Designing a minibinder against a Bifidobacterium NADPH-dependent FMN reductase

The binder covers a surface of this Bifidobacterium NADPH-dependent FMN reductase formed mainly by an early helix, the strand that follows it, and a loop and helix near the C-terminus. All structures and outcomes here are computed predictions, and none comes from an experiment.

Target sequence: MQSNNVLIITSSPTVGGNGDVIASIAANELTARGANASMLNLRNLDIQPIATGQDSVAHSDEPDDDFPQLLAAIHQADAIIVISPIYYNNLEARLITAIDRLYYPIALRNGYERGPKKRLGVILTCEGSSSDWLKLLVDRTLTKSLRASVADIKTEVFGHCPPLQGKPINADYWHRTISLADWCIQS

Starting binder, 91 residues: GKGKKLTLKELVAQFMAILIADIESLQIDPEDLGKGPKKPSFDFSKAIKKLEKLIKKAKENLKDASDEEKEDYKVIIEQFESAVKSFKKRQ

Predicted starting complex, target first:
Amino acid sequence: MQSNNVLIITSSPTVGGNGDVIASIAANELTARGANASMLNLRNLDIQPIATGQDSVAHSDEPDDDFPQLLAAIHQADAIIVISPIYYNNLEARLITAIDRLYYPIALRNGYERGPKKRLGVILTCEGSSSDWLKLLVDRTLTKSLRASVADIKTEVFGHCPPLQGKPINADYWHRTISLADWCIQS
Amino acid sequence: GKGKKLTLKELVAQFMAILIADIESLQIDPEDLGKGPKKPSFDFSKAIKKLEKLIKKAKENLKDASDEEKEDYKVIIEQFESAVKSFKKRQ
Repeated sequence: MQSNNVLIITSSPTVGGNGDVIASIAANELTARGANASMLNLRNLDIQPIATGQDSVAHSDEPDDDFPQLLAAIHQADAIIVISPIYYNNLEARLITAIDRLYYPIALRNGYERGPKKRLGVILTCEGSSSDWLKLLVDRTLTKSLRASVADIKTEVFGHCPPLQGKPINADYWHRTISLADWCIQS
Repeated sequence: GKGKKLTLKELVAQFMAILIADIESLQIDPEDLGKGPKKPSFDFSKAIKKLEKLIKKAKENLKDASDEEKEDYKVIIEQFESAVKSFKKRQ
């Protein structure tokens, strides 16, 4: 079995919520299969919005925060799994901010080296049911923005996924999380 | 046994605490990014023993669970057993 480095990025603001549980399931499957799983929850990083007020802000005047370390982790990964709740039919705000910050190093290619293209797994949770709309959201925000760095993308949308409040995560969603994790490291 | 019977909610909470401890052991601090992977310090042996105890309690509760909770108990037993299998492979 070939060793793979998989980076799991979560954006849930809530410790112990659906996103953390899903991340644990994925990490557990990845490491049980012999991959190296690493975790970053965006709630634990200082990722500032793109700076404003200068003509060269997209090129040279980025905030002094944790974004360079996030970018380094992304570059080192062979595959990435992004796990985000959906609030008002949109990605979680910290994730949107991180995606915005990727514009400079990914889209403009200004002095940043890209590694080989990698697989991107995406798991979205929402309380309602709107999977077609949410897959379009992923296409507009993640697939298009990261196309230069992503070889393939697989998206799971877990509707009817309110806070667990003492109930187990849906069994189908448990298995689909495992399946997506396995997809990220298959030959 | 003689111990307090754990409710479905309490069984799930103890399982979640184990999962959270596992993923916390995998978190990368920002200052450690770029230094390569570090093996987690998670105590798999202790976690497996606790999960096996939770499985036994869940199976006991399933025997007289209400129709409403019966499926939830079956689900958590499967999830707890899956976690044990995975932790044993990572141990």

The binder meets this surface with helix 1, the loop after it, and helix 3. Each design makes one substitution in the template, meaning the best design so far.

1. Problem: Binder Ser86, in helix 3, grazes target Asn28 and Ala32. What does glutamate in place of Ser86 do? Solution: The design is predicted to bind far worse, and the template stands. No reliable pose emerges, but a longer, charged side chain may not fit against the target helix.

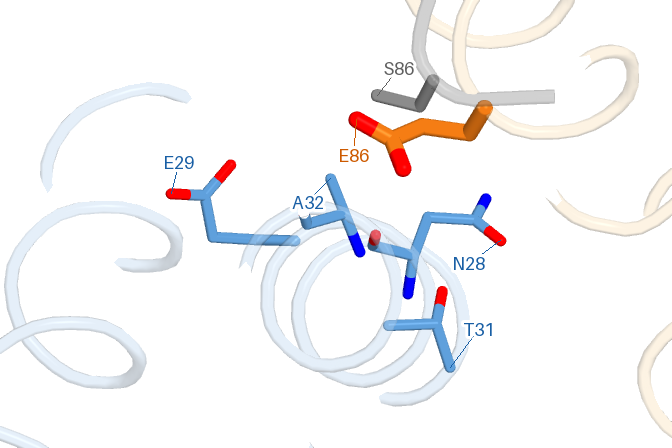
Glutamate (orange) in place of Ser86 (gray), with target Asn28, Glu29, Thr31 and Ala32 (blue). Each close-up shows one of several predicted models, with close polar atoms joined by dashes; the text goes by what most predictions agree on, which may be fewer bonds.

2. Problem: Binder Arg90, in helix 3, hydrogen-bonds to target Asn28 and Thr31 and rests against Thr31 and Ala32. How does lysine in place of Arg90 fare? Solution: It is predicted to weaken binding, so arginine stays. The binder's placement is uncertain. Lysine keeps the charge, which suggests that arginine's reach or broad guanidinium group matters.

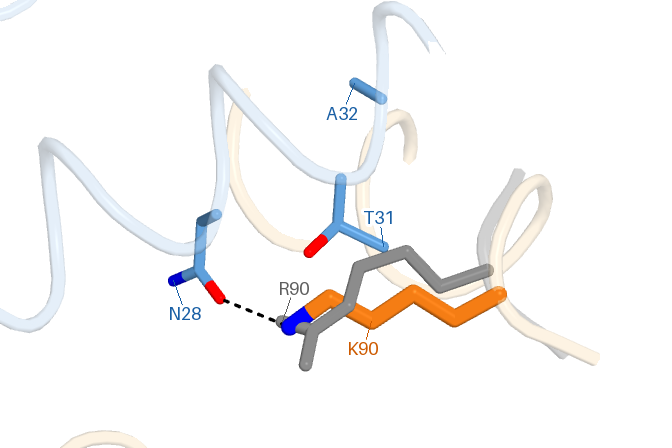
Lysine in place of Arg90, with target Asn28, Thr31 and Ala32.

3. Problem: Binder Gln79, in helix 3, hydrogen-bonds to the backbone of target Ile169 and lies against Trp174. What follows from arginine in place of Gln79? Solution: This is a much poorer predicted binder and is set aside. Its contacts cannot be assigned with confidence. Arginine may be too long to reproduce the amide's bond to the backbone.

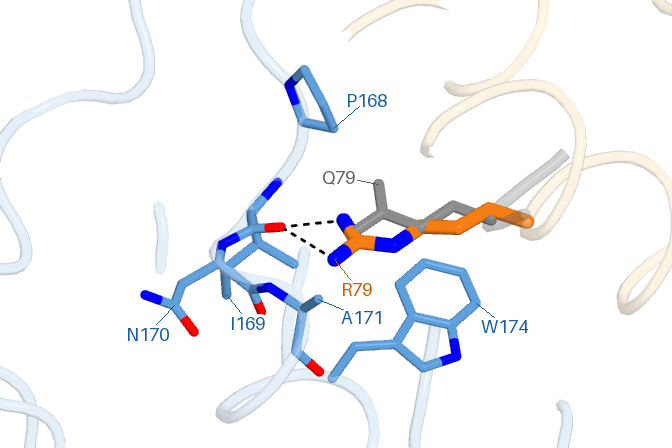
Arginine in place of Gln79, with target Pro168, Ile169 and Trp174.

4. Problem: Binder Ile28, in the loop, touches target Ser38 and pairs backbone to backbone with Met39. What about alanine in place of Ile28? Solution: Predicted binding is about the same, and the template is unchanged. Alanine keeps the hydrogen bond and touches target Leu40 instead of Ser38. Trimming is probably tolerated because that bond uses only main-chain atoms.

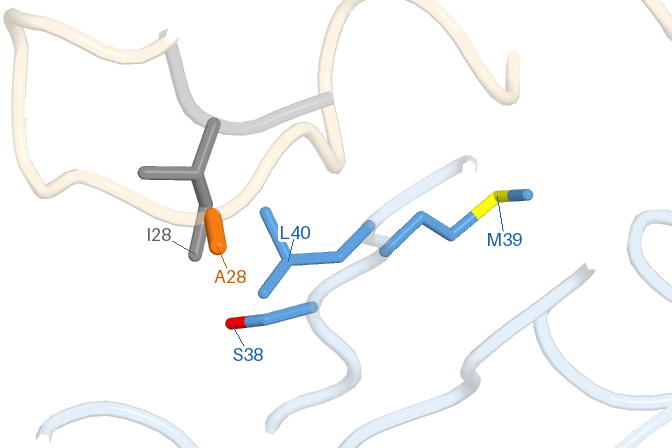
Alanine in place of Ile28, with target Ser38, Met39 and Leu40.

5. Problem: Binder Ile20, in helix 1, sits against target Gly16 and Asp20. What does leucine in place of Ile20 do? Solution: The design is predicted to bind more tightly and becomes the template. Leucine keeps only the Gly16 contact, while binder Val12 gains target Pro168 and binder Ser82 eases off Trp174. The different branching may let helix 1 settle more favorably.

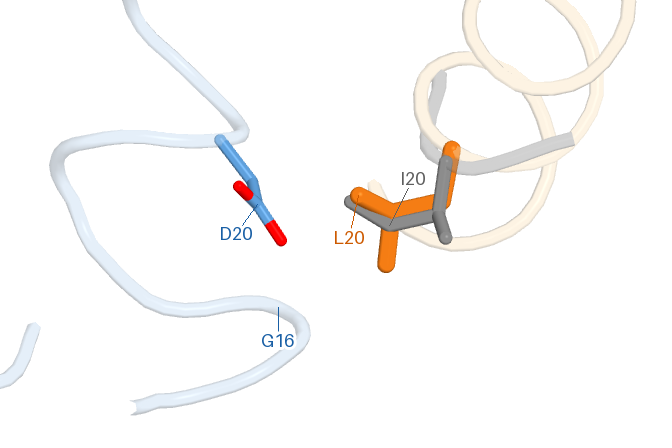
Leucine in place of Ile20, with target Gly16 and Asp20.

6. Problem: Binder Leu20 now rests on target Gly16. How does glutamate in place of Leu20 fare? Solution: The predicted effect is negative, so leucine remains. There is no dependable pose, but a carboxylate would plausibly sacrifice nonpolar contact and repel target Asp20.

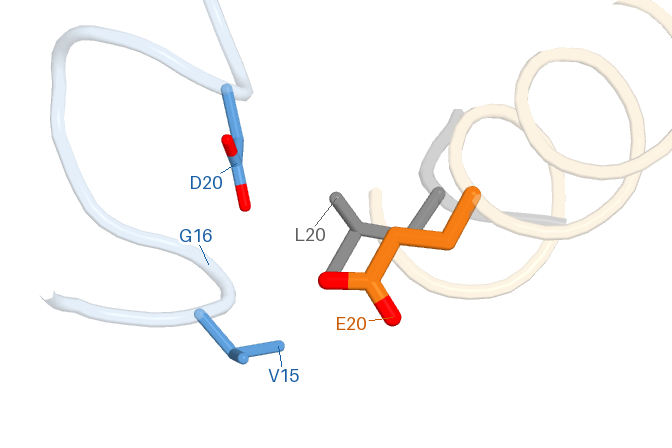
Glutamate in place of Leu20, with target Val15, Gly16 and Asp20.

7. Problem: Binder Ser82, in helix 3, only brushes target Trp174 and Ile178. What happens with leucine in place of Ser82? Solution: The design is predicted to bind more weakly and is dropped. Leucine lies against Trp174 and binder Gln27 gains target Met39, but binder Val12 loses Pro168. The added bulk may shift the binder, buying one contact at another's expense.

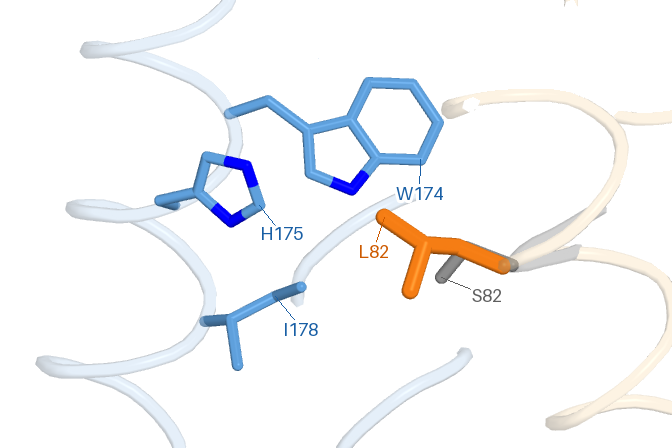
Leucine in place of Ser82, with target Trp174, His175 and Ile178.

8. Problem: Binder Asp22, in helix 1, has only glancing contact with target Asn28. What comes of glutamate in place of Asp22? Solution: It is predicted to weaken binding, so aspartate stays. Glutamate skims target Ser24, Ala27 and Asn28. Binder Ser86 gains a hydrogen bond to the Asn28 backbone, while binder Phe87 and Arg90 lose their packing against Asn28 and Ala32, respectively. These mixed changes do not clearly explain the result.

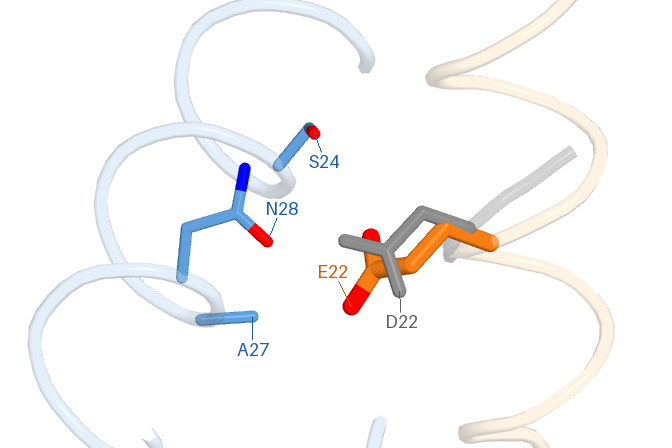
Glutamate in place of Asp22, with target Ser24, Ala27 and Asn28.

9. Problem: Binder Leu19, in helix 1, hydrogen-bonds through its backbone to target Ser24. What does serine in place of Leu19 do? Solution: This is a better predicted binder and the new template. Serine hydrogen-bonds to Ser24, binder Leu8 reaches target Pro168, and binder Gln27 touches Met39 and bonds to the Asn41 backbone. Binder Phe15, Ile28 and Val75 lose some packing. A small hydroxyl side chain probably suits this polar spot, though the wider rearrangement may contribute.

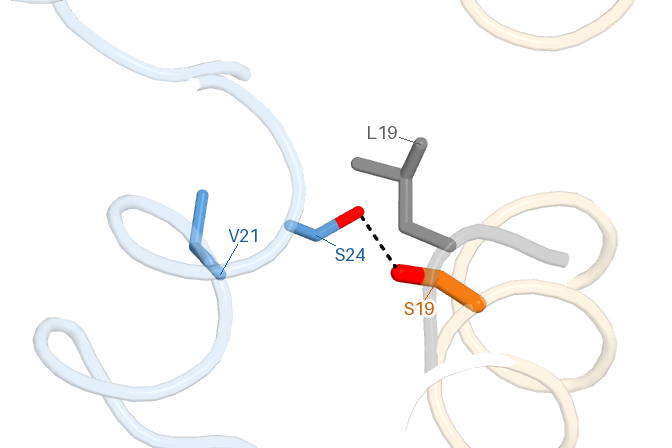
Serine in place of Leu19, with target Val21 and Ser24.

10. Problem: Binder Ser82 now lightly touches target Asn28, Glu29, Ala32 and Trp174. What about glutamate in place of Ser82? Solution: The predicted effect is strongly negative, and the template holds. Glutamate hardly reaches Trp174. Among other shifts, binder Asp72 gains a salt bridge to target Lys167, but binder Ser19 loses its bond to Ser24, and binder Leu8 and Val12 leave Pro168. As with leucine, size may be the trouble, perhaps compounded by repulsion from target Glu29.

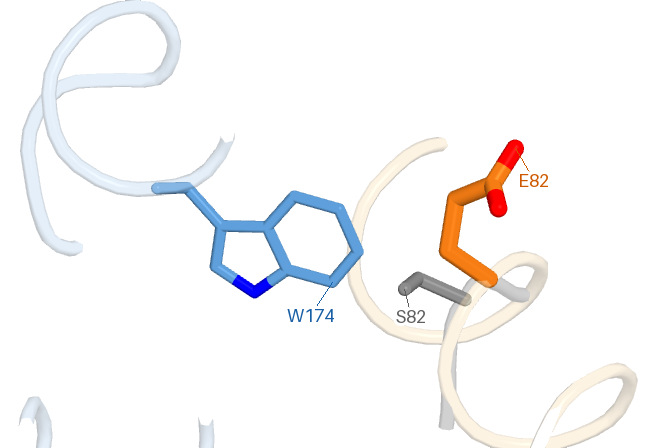
Glutamate in place of Ser82, with target Trp174 and the old binder laid onto the new pose.

11. Problem: In this template, binder Arg90 leans on target Thr31. How does isoleucine in place of Arg90 fare? Solution: The design is predicted to bind far more weakly and is discarded. Its docking is unresolved. Together with the lysine result, this suggests that neither charge nor nonpolar bulk alone replaces arginine.

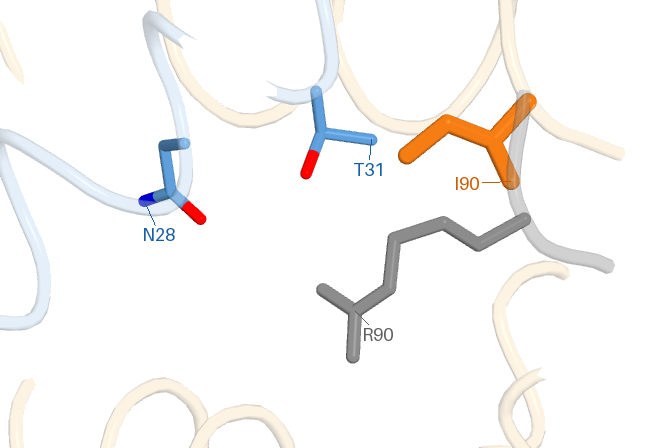
Isoleucine in place of Arg90, with target Asn28 and Thr31.

12. Problem: Binder Asp72, in helix 3, contacts target Pro168. What follows from tryptophan in place of Asp72? Solution: It is predicted to weaken binding greatly, so aspartate remains. No trustworthy pose is available. The large indole may crowd the target loop, and it removes a negative charge near target Lys167.

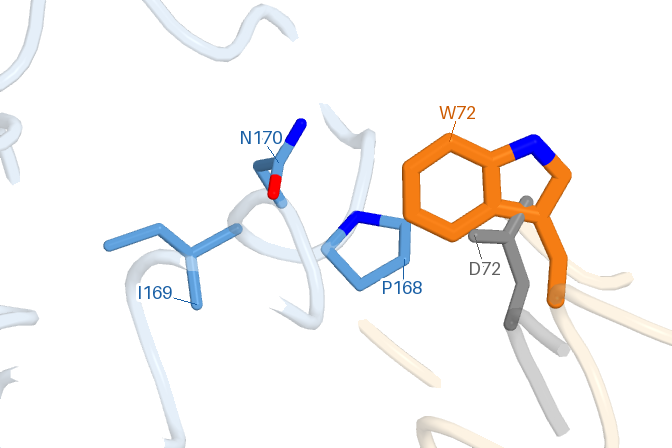
Tryptophan in place of Asp72, with target Pro168, Ile169 and Asn170.

13. Problem: Binder Ile28 now touches target Leu40 and retains its backbone bond to Met39. What does leucine in place of Ile28 do? Solution: The design is predicted to bind better and becomes the template. Leucine keeps both contacts and adds target Ser38, although binder Lys35 loses a salt bridge to target Asp66. Its shape may span the strand better than isoleucine or alanine does.

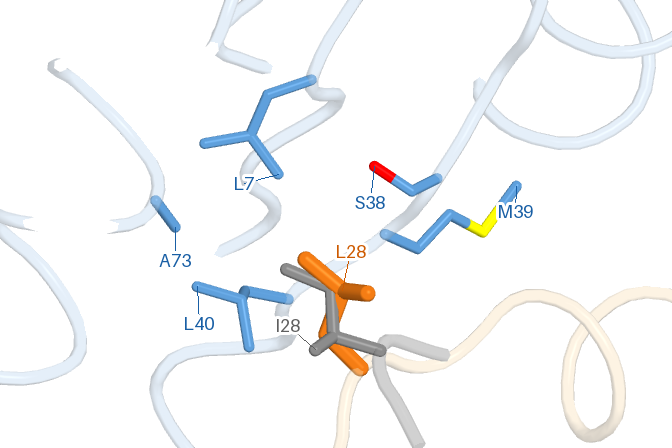
Leucine in place of Ile28, with target Leu7, Ser38, Met39, Leu40 and Ala73.

14. Problem: Binder Leu26, ending helix 1, lies against target Met39 and shares a backbone hydrogen bond with it. What happens with valine in place of Leu26? Solution: This is a poorer predicted binder, so leucine stays. The pose changes, and valine touches target Ser38 with neither Met39 interaction. A shorter, beta-branched side chain may disturb the pairing with the strand.

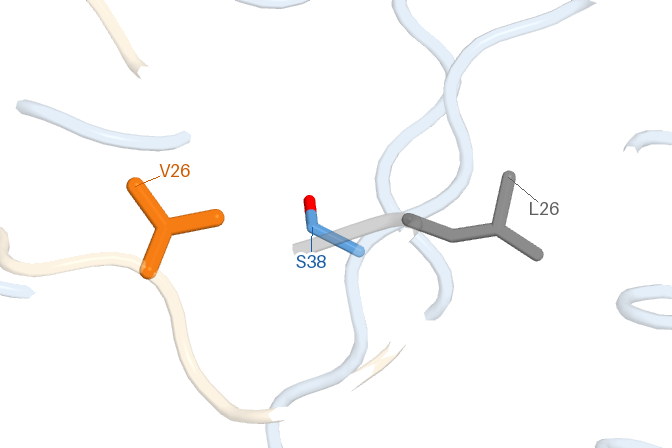
Valine in place of Leu26, with target Ser38 and the old binder laid onto the new pose.

15. Problem: Binder Val12, in helix 1, nestles against target Gly166 and Pro168. What comes of serine in place of Val12? Solution: The design is predicted to bind much worse and is not kept. Serine only grazes target Gly166, Lys167 and Pro168, and is probably too small and polar to cover this loop.

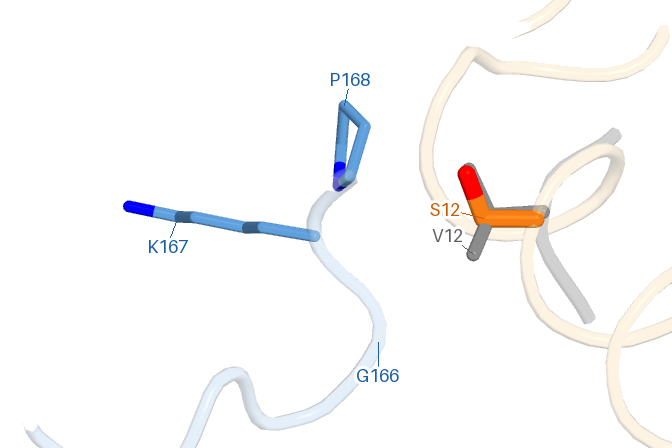
Serine in place of Val12, with target Gly166, Lys167 and Pro168.

16. Problem: Binder Ser25, in helix 1, has no consistent contact with the target. What about proline in place of Ser25? Solution: The predicted effect is strongly negative, so serine stays. The binder cannot be placed reliably. Proline lacks an amide hydrogen and restricts the backbone, so it may distort the helix just before binder Leu26.

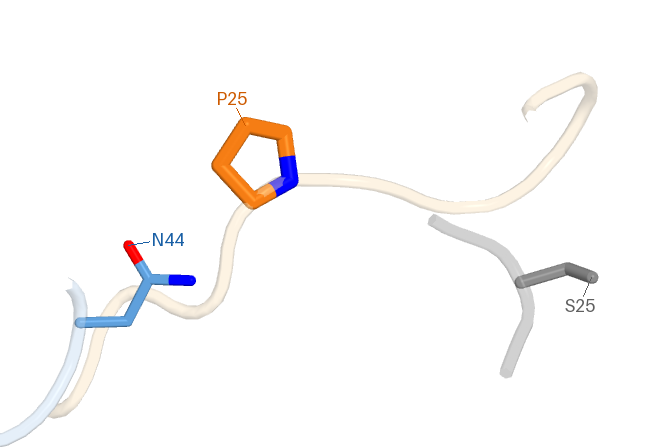
Proline in place of Ser25, with target Asn44 and the variant laid onto the earlier design's pose.

The best overall is design 13, carrying serine in place of Leu19 and leucine in place of both Ile20 and Ile28. It is predicted to bind far better than the start, with a confidently modelled interface.

Final sequence: GKGKKLTLKELVAQFMAISLADIESLQLDPEDLGKGPKKPSFDFSKAIKKLEKLIKKAKENLKDASDEEKEDYKVIIEQFESAVKSFKKRQ

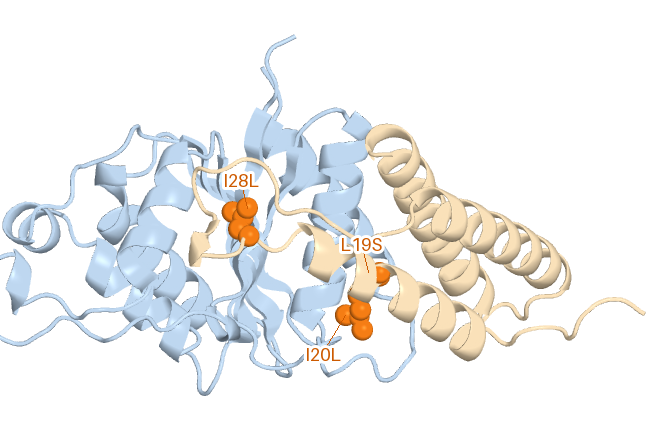
The final complex, with the target pale blue, the binder pale orange and the side chains that differ from the start as orange spheres.

The predictions favor a helix 1 with nonpolar side chains at Val12, against target Gly166 and Pro168, and at Leu20, against target Val15, Gly16 and Asp20, plus a small polar Ser19 facing target Ser24. Binder Met16 and Ile23 add packing but are untested. Along the target strand, they favor leucines at binder positions 26 and 28, with backbones bonded to Met39. In helix 3, they favor keeping Asp72 by target Pro168, Gln79 on Trp174, Arg90 on Thr31, and small serines at 82 and 86. They disfavor glutamate at binder positions 20 and 22, bulkier side chains at 72, 79, 82 and 86, serine at 12, proline at 25, valine at 26, and lysine or isoleucine at 90.